How do you get a grip on a protein surface where acids and bases sit side by side? Our target is a helix-turn-helix transcriptional regulator from Nocardia, and the site, which is mostly helical, mixes aspartate, glutamate and arginine with a few nonpolar side chains. Covering the nonpolar groups is favorable, but covering their charged neighbors strips away water that a binder has to replace with partners of its own.

Here is the target sequence: MAYRARLRSRTALRDVMSDRRIPVRVLARRAGCGKSIVGLLRSGARMTCTPAIAAKLAAGLDIPAETLFRIEE

Our binder is a nanobody of 119 residues, and it starts out like this: QVQLQESGGGLVQAGGSLRLSCAASERISDIYAIGWYRQAPGKEREFVATILRRGSTLYADSVKGRFTISRDNAKNTVYLQMNSLKPEDTAVYYCAATTIRGGIPYRYWGQGTQVTVSS

Structure prediction before any mutation:
């Protein structure tokens, strides 16, 4: 069974991170995720991740995951 | 629990502007996310814009630079300023809010307001 979480827009993660002044390294640490995946999602070079990663990133930003990502089936 | 009432839709020529309003029954500074979705006939409902509890805003790529979401906490209202409107923006626009109760997210929808952009 495979499913994805997709950013609501190419720049969604960047915009939230910029507004809250949270750099890639800090979010990666808070979320327990690799800096590489955070950087790719921030830049929009990658728009999808697993729902588990989406939940961790949203928690690190103190927002609901659904607000930042759409779950694809 | 959260009731949402949209207004401000209408008919406008391409290149024109409209401002949509969404009045909420709960204090909007306490709502996790409140914003706008739209649905054109025969298409899936799509994300337009949202404003988060701490004030950050998010926009769909198709509207970025043309639409602006804002809020007025004193009037308990969220606005969508839509500039440079295109026929492709024609849709029913829905206000949507997300709250958290007991760790569980709940989504609430307004009844929608029609926006029609003529060329």
């Amino acid at each position: 069974m495979a499913y994805r979480a997709r950013l609501r827009s190419r720049t969604a993660l960047r915009d939230v991170m910029s507004d809250r002044r949270i750099p890639v390294r800090v979010l990666a640490r808070r979320a327990g995720c690799g800096k590489s995946i955070v950087g790719l999602l921030r830049s929009g070079a990658r728009m999808t991740c697993t729902p588990a990663i989406a939940a961790k990133l949203a928690a690190g930003l103190d927002i609901p995951a659904e607000t930042l990502f759409r779950i694809e089936e | 629990q959260v009731q949402l009432q949209e207004s401000g839709g209408g008919l406008v020529q391409a290149g024109g502007s409209l401002r949509l309003s969404c009045a909420a029954s709960e204090r909007i500074s306490d709502i996790y996310a409140i914003g706008w979705y739209r649905q054109a006939p025969g298409k899936e409902r799509e994300f337009v814009a949202t404003i988060l509890r701490r004030g950050s805003t998010l926009y769909a790529d198709s509207v970025k630079g043309r639409f602006t979401i804002s809020r007025d906490n004193a009037k308990n209202t969220v606005y969508l300023q839509m500039n440079s409107l295109k026929p492709e923006d024609t849709a029913v626009y829905y206000c949507a809010a997300t709250t958290i109760r007991g760790g569980i997210p709940y989504r609430y929808w307004g009844q929608g307001t029609q926006v029609t952009v003529s060329s």

Every structure and every effect on binding here is a computed estimate, presumably a sensible one, and none has been measured. Residues are numbered sequentially along each chain, without an antibody numbering scheme. Each candidate makes one or more swaps in the best design so far, the incumbent, and is judged against it.

We begin with L52F, in the binder's CDR2, and predicted binding is weaker. The swap replaces a branched aliphatic side chain with a larger, flat ring. Neither the starting design nor this candidate can be placed on the target with confidence, so we have no contacts to explain the difference.

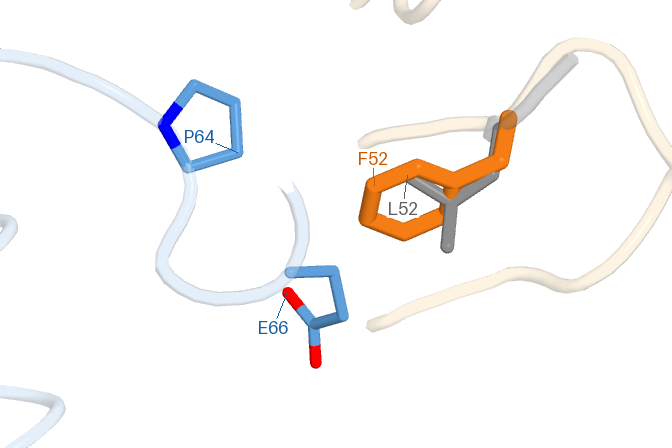
L52F near target Pro64 and Glu66, with the old binder laid onto the new pose, the old side chain in gray, the new one in orange and target residues in blue. The close-ups each come from a single predicted structure, whose polar contacts are dashed; the text follows the consensus of the predictions, so the two can differ.

With L52T+R107K, the modelled interface deteriorates. Threonine makes the CDR2 position smaller and more polar, while lysine keeps the positive charge in CDR3 but offers fewer hydrogen-bond donors. The docking remains uncertain, and we cannot separate the two effects.

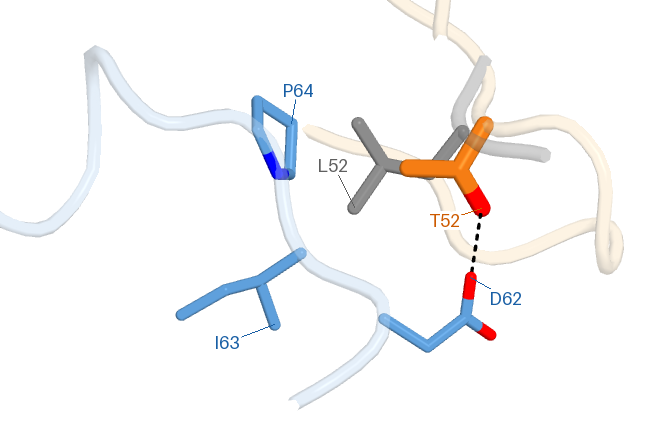
L52T beside target Asp62, Ile63 and Pro64, with the old binder overlaid on the new pose.

L52N, on its own, is predicted to weaken binding. Asparagine is roughly the size of leucine but ends in a polar amide. Since a larger ring also does worse, leucine may offer a useful combination of shape and nonpolar surface, though there is no dependable geometry to check that against.

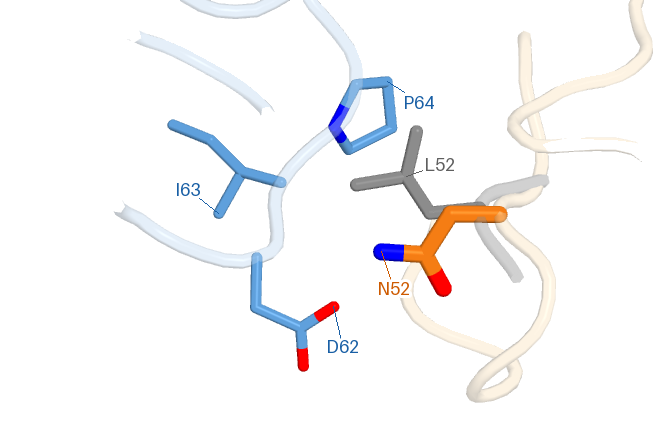
L52N with target Asp62, Ile63 and Pro64, the old binder superimposed on the new pose.

Next comes L52D+R54K+Y59F+R107W, for which predicted binding is weaker. In CDR2, an acid replaces leucine, one base replaces another and a tyrosine loses its hydroxyl; in CDR3, a positive charge gives way to a bulky indole. The binder still has no settled orientation, so the cause is open.

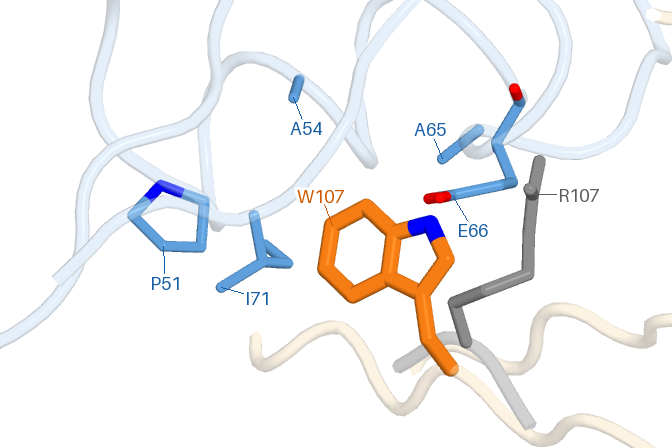
R107W with target Pro51, Ala54, Ala65, Glu66 and Ile71, the old binder laid onto the new pose.

Take S56Y, and the modelled interface deteriorates. A small CDR2 side chain becomes a large aromatic one. Perhaps there is little room at this point in the loop, but that is an inference from size alone, with no reliable contacts on either side of the comparison.

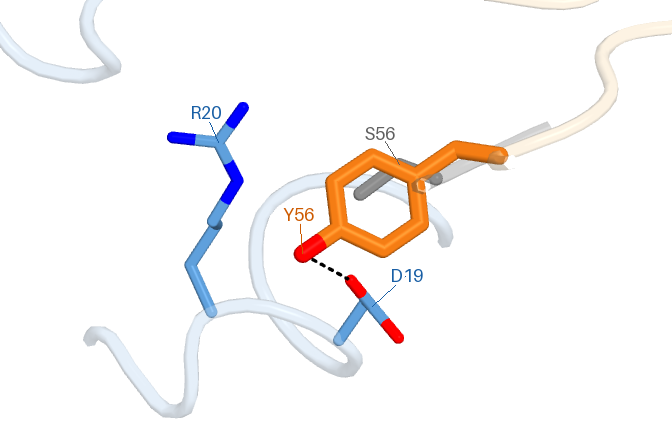
S56Y beside target Asp19 and Arg20.

The pair Y32I+L52Y is predicted to weaken binding. It takes an aromatic ring out of CDR1 and puts one into CDR2. No trustworthy complex emerges, and neither swap can be singled out.

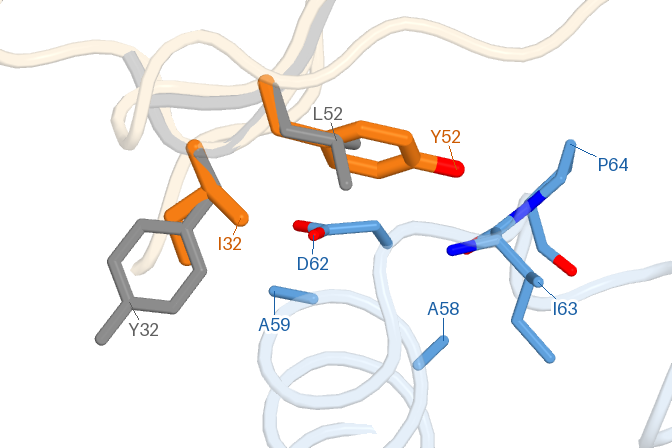
L52Y and Y32I near target Ala58, Ala59, Asp62, Ile63 and Pro64, with the old binder overlaid on the new pose.

For T50D, predicted binding is weaker. The swap puts a negative charge at the beginning of CDR2. A carboxylate is costly to bury without a partner, but the placement is too uncertain to say whether that happens here. The starting design is still the incumbent.

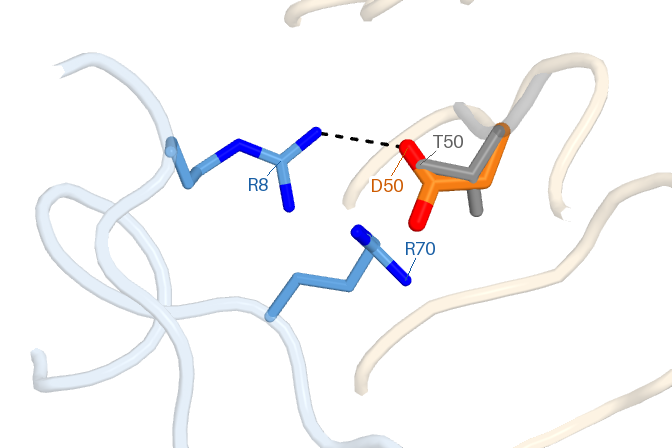
T50D with target Arg8 and Arg70, the old binder superimposed on the new pose.

With Y32D, in CDR1, the modelled interface improves greatly. The tyrosine version has no well-defined position on the target, whereas this candidate does, with the binder's Asp32 resting against target Pro64. Because the swap comes alone, it earns the credit. Yet an aspartate touching a proline hardly explains so large a gain; shedding the bulky ring may matter, or adding the charge, or both. This candidate becomes the incumbent, and Asp32 is carried forward.

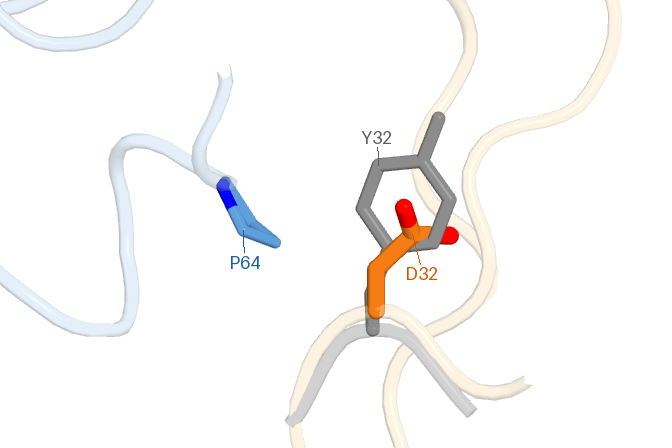
Y32D next to target Pro64.

A33M+T98R is predicted to strengthen binding. In CDR1, Ala33 touches only target Thr67, while the longer, flexible methionine lies across Ile63, Pro64 and Thr67. In CDR3, Thr98 sits against target Pro64 and Glu66 and hydrogen-bonds to the latter. Arginine keeps the Pro64 contact but turns to target Asp62, forming a salt bridge with its side chain and a hydrogen bond with its backbone. It also comes close to the like charge of target Arg20.

The whole binder shifts as well. Its Asp32 leaves Pro64 for a salt bridge with target Arg20, its framework Tyr37 now touches and hydrogen-bonds to Glu66, and its Leu52 lets go of Ile63 and Thr67. Broader nonpolar coverage and better charge pairing plausibly share in the gain. Both swaps enter the incumbent.

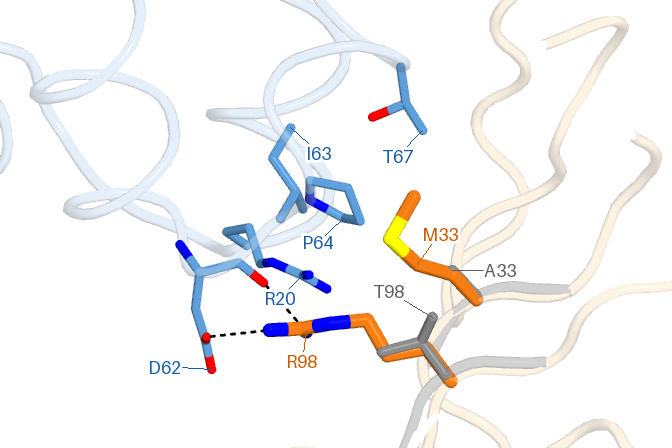
T98R and A33M among target Arg20, Asp62, Ile63, Pro64 and Thr67, with the old binder laid onto the new pose.

Now consider D32Q+R54T+S56Y+I100D, where predicted binding is far weaker. In the incumbent, Asp32 pairs with target Arg20, and the binder's Arg54 and Ser56 both hydrogen-bond to target Asp19, with Ser56 also reaching the backbone of Asp15. The binder's Ile100 just grazes target Asp62. The candidate has no reliable placement. Glutamine cannot keep the salt bridge, tyrosine may crowd the helix, and the new aspartate may repel Asp62; any of these could contribute.

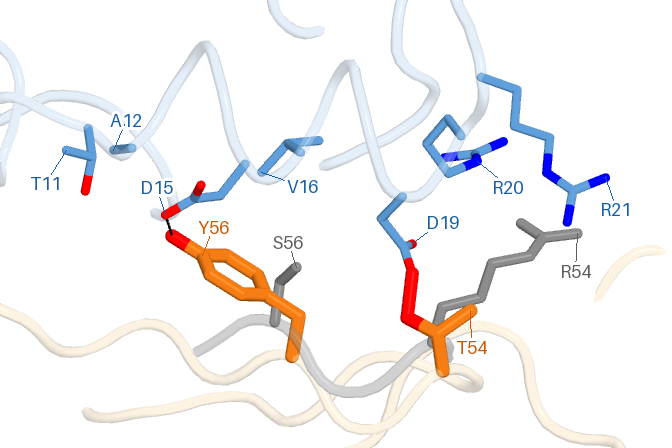
S56Y and R54T with target residues including Asp15, Val16, Asp19, Arg20 and Arg21.

Under M33Q+R53N+L58T+R98N, the modelled interface deteriorates sharply. The binder's Met33 covers target Ile63, Pro64 and Thr67, but glutamine offers only a hydrogen bond to the backbone of Asp62. Likewise, its Leu58 covers target Ala12, Val16 and Thr67, but threonine just bonds to the Thr67 backbone. Asn98 holds no lasting contact, so the salt bridge to Asp62 is gone, while position 53 brushes target Asp19 as before. The new hydrogen bonds seem poor compensation for the lost packing and charge pairing, and the incumbent stays.

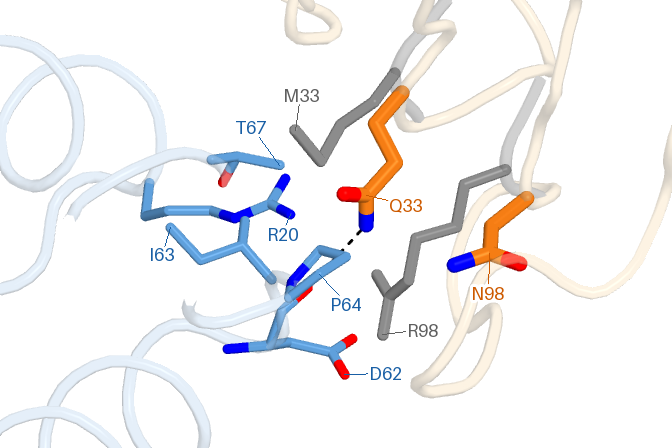
M33Q and R98N near target Arg20, Asp62, Ile63, Pro64 and Thr67.

For I28T+R53Y+S56A+T99V, predicted binding is stronger. Binder positions 28, in CDR1, and 99, in CDR3, make no persistent contact before or after. Arg53 skims target Asp19, and tyrosine skims both Asp19 and Arg20, so removing a positive charge near that arginine might help. Ala56 gives up the serine's side-chain hydrogen bonds, yet still nestles against target Asp15 and Asp19 and keeps its backbone bond to Asp19. The hydroxyl therefore looks dispensable in this combination. The contacts do not reveal which swap supplies the gain, and all four pass into the new incumbent.

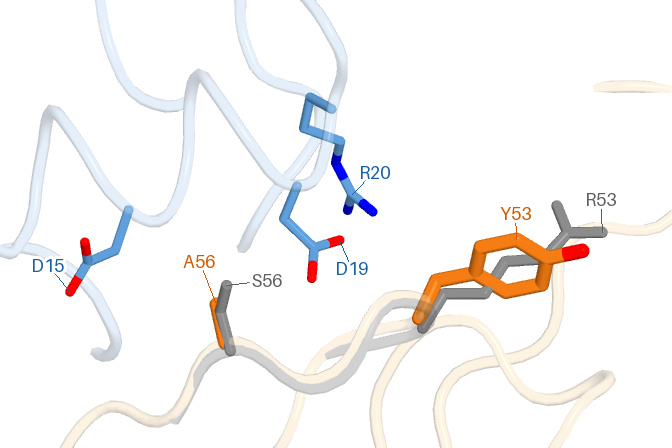
S56A and R53Y beside target Asp15, Asp19 and Arg20.

M33A+L52F is predicted to weaken binding greatly. Cutting methionine back to alanine removes its contacts with target Ile63, Pro64 and Thr67. Phenylalanine keeps the leucine's contacts with target Val16 and Asp19 and adds Arg20. Elsewhere, binder Tyr37 loses its hydrogen bond to Glu66 and binder Thr50 comes away from Thr67. A reasonable reading is that the nonpolar patch is left uncovered while the larger ring disturbs the fit, though we cannot apportion the loss. Neither swap is kept.

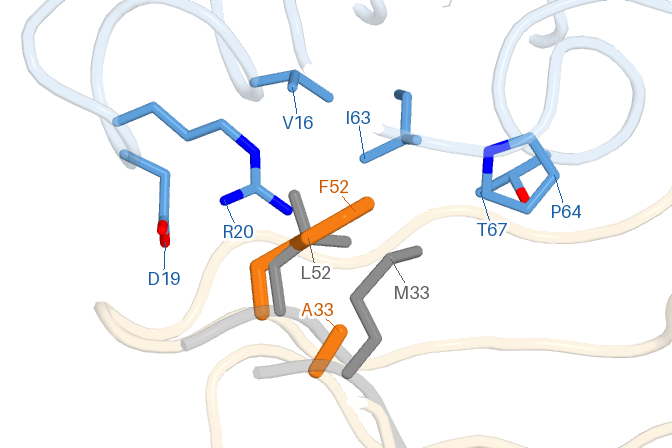
L52F and M33A with target Val16, Asp19, Arg20, Ile63, Pro64 and Thr67.

After R98Y, predicted binding is essentially unchanged. The arginine's salt bridge and hydrogen bond to target Asp62 disappear, but so does its close approach to target Arg20. Tyrosine lies against Asp62, Ile63 and Pro64, while the binder's Ile100 settles onto Asp62 and its Arg107 onto Pro64. Added packing and relief from repulsion apparently balance the lost polar bonds. With no clear gain, the incumbent retains Arg98.

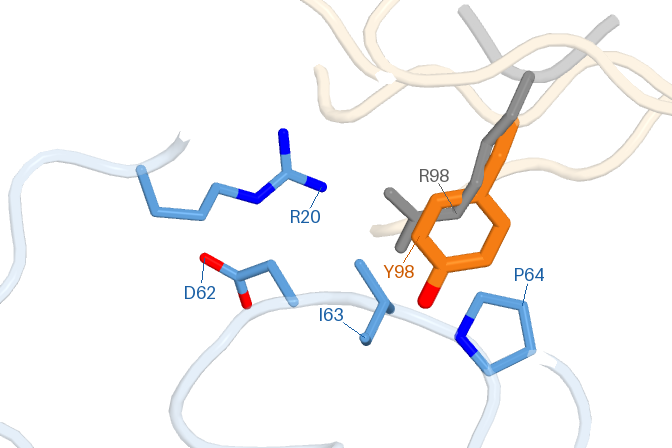
R98Y among target Arg20, Asp62, Ile63 and Pro64.

With L52A+Y53F+Y59N+R107L, the modelled interface deteriorates severely. In the incumbent, Leu52 presses on target Val16 and Asp19, and Arg107 forms a salt bridge with target Glu66. The two tyrosines make only glancing contacts, Tyr53 with target Asp19 and Arg20, and Tyr59 with target Arg8. The candidate no longer docks convincingly and is set aside. The shortened leucine and the missing charge are the likelier causes, although neither is tested alone.

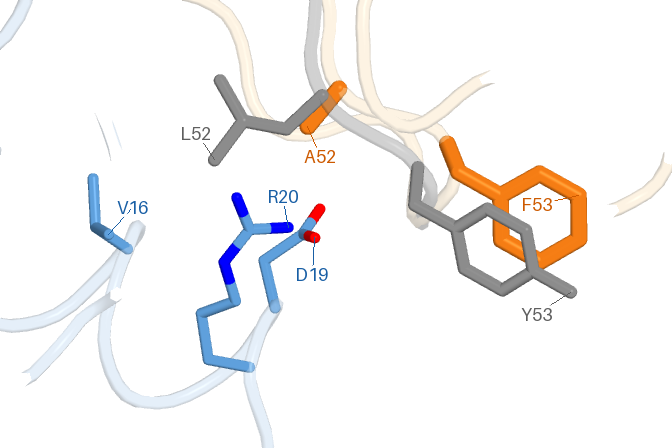
L52A and Y53F near target Val16, Asp19 and Arg20, with the variant laid onto the earlier design's pose.

The single swap L58N makes predicted binding far weaker. This CDR2 leucine spans target Ala12 and Val16 on one helix and Thr67 on another. Asparagine instead leans on target Arg8 and hydrogen-bonds to the backbone of Thr67. The two side chains are similar in size, which points to nonpolar packing as what matters here. Threonine made much the same exchange earlier, among other swaps, and that candidate also fared badly. Leu58 stays.

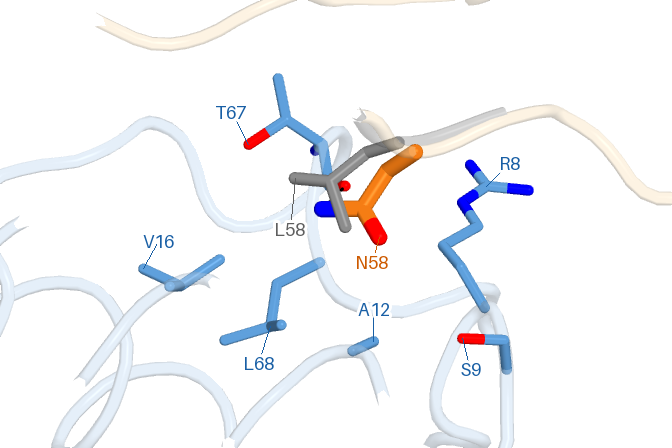
L58N with target Arg8, Ser9, Ala12, Val16, Thr67 and Leu68.

T50E+L52Y+L58T+Y59Q, all in CDR2, is predicted to weaken binding by a wide margin. Before the swaps, binder Thr50 rests on target Thr67, Leu52 and Leu58 share target Val16, and Tyr59 lightly touches Arg8. Afterward, the binder's position is too uncertain to assign contacts. Bringing a charge and more polar groups into this closely packed region probably spoils the fit, and the incumbent stands.

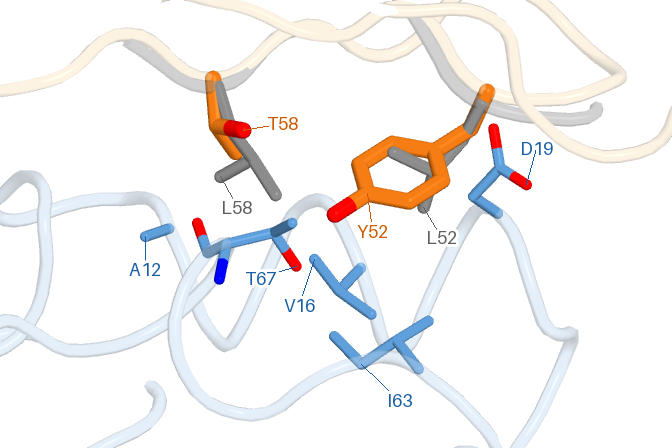
L52Y and L58T with target Ala12, Val16, Asp19, Ile63 and Thr67, the variant overlaid on the earlier design's pose.

For R54Y+A56F, predicted binding is much weaker. The incumbent's Arg54 lies along target Asp19 and Arg21, despite the latter's like charge, and hydrogen-bonds with Asp19. Its Ala56 sits close enough to bond to Asp19 through the backbone. With two aromatic rings in their place, no dependable complex is predicted. Crowding at position 56 would agree with both candidates that carry tyrosine there, but losing Arg54 may matter too. Both swaps are dropped.

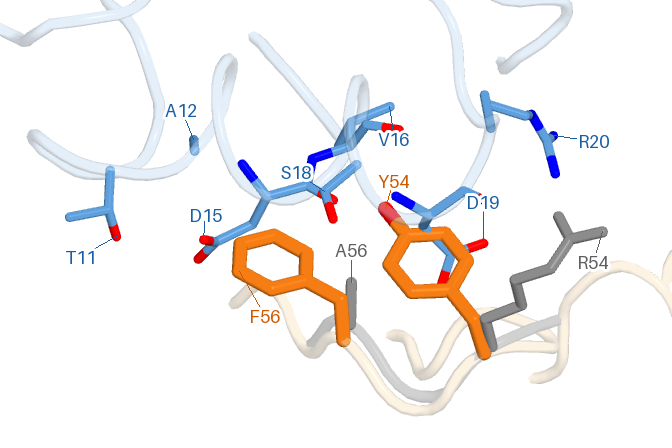
R54Y and A56F by target residues including Ala12, Asp15, Val16, Asp19 and Arg20, with the variant superimposed on the earlier design's pose.

Y53R+R98Y+P105V+R107D leaves predicted binding about where it was. Arg53 replaces the tyrosine's light touch with a bond from its own backbone to target Asp19. In CDR3, Tyr98 keeps only the Pro64 contact, Val105 reaches target Asp62 where proline had no stable contact, and Asp107 loses hold of target Glu66. The salt bridges from binder positions 32, 98 and 107 all go, along with the Tyr37 hydrogen bond and the Thr50 contact. In return, binder Phe47 meets Glu66 and Ile100 meets Asp62. The new contacts seem to offset the losses, and the incumbent remains.

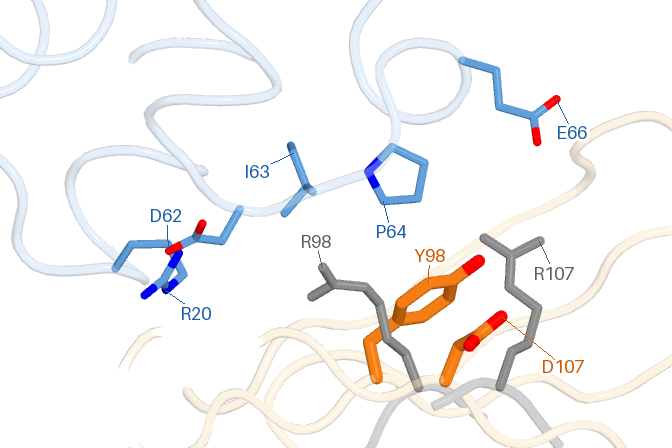
R98Y and R107D near target Arg20, Asp62, Ile63, Pro64 and Glu66.

The best design overall therefore carries I28T+Y32D+A33M+R53Y+S56A+T98R+T99V. Its predicted binding is far stronger than that of the starting design, and its interface is modelled with confidence.

Here is its sequence: QVQLQESGGGLVQAGGSLRLSCAASERTSDIDMIGWYRQAPGKEREFVATILYRGATLYADSVKGRFTISRDNAKNTVYLQMNSLKPEDTAVYYCAARVIRGGIPYRYWGQGTQVTVSS

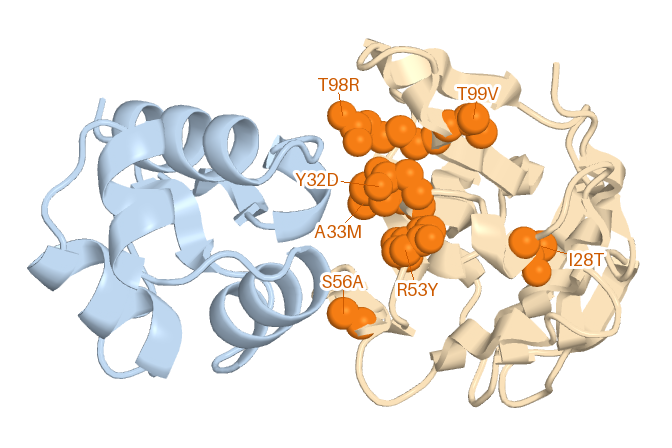
The whole final complex, with the target in pale blue, the binder in pale orange and the side chains that differ from the start as orange spheres.

So what does this target want from a binder? The predictions favor a nonpolar center: Leu58 across target Ala12, Val16 and Thr67, Leu52 against Val16 and Asp19, and Met33 over Ile63, Pro64 and Thr67, supported by the binder's Thr50 and Phe47. Beside it, they favor a CDR2 loop that runs close to the helix, with the backbones of Arg54, Gly55 and a small residue at 56 all bonding to target Asp19.

Around that center, they favor complementary polar groups. Aspartate at binder position 32 brings the clearest gain from a single swap, and in the final model it pairs with target Arg20. Binder Arg98 pairs with target Asp62, binder Arg107 and Tyr37 with target Glu66, and framework Asp61 with target Arg70, while framework Lys64 bonds to the backbone of target Arg8. Some of these pairings look replaceable by packing, and position 98 accepts tyrosine about as well as arginine.

What the predictions discourage is a polar side chain at 58, a departure from leucine at 52, an acid at 50, a bulky ring at 56 and, on the evidence of combined swaps, a shorter or more polar residue at 33. Above all, they favor keeping the target's small nonpolar patches covered, even where a polar swap would offer a new hydrogen bond.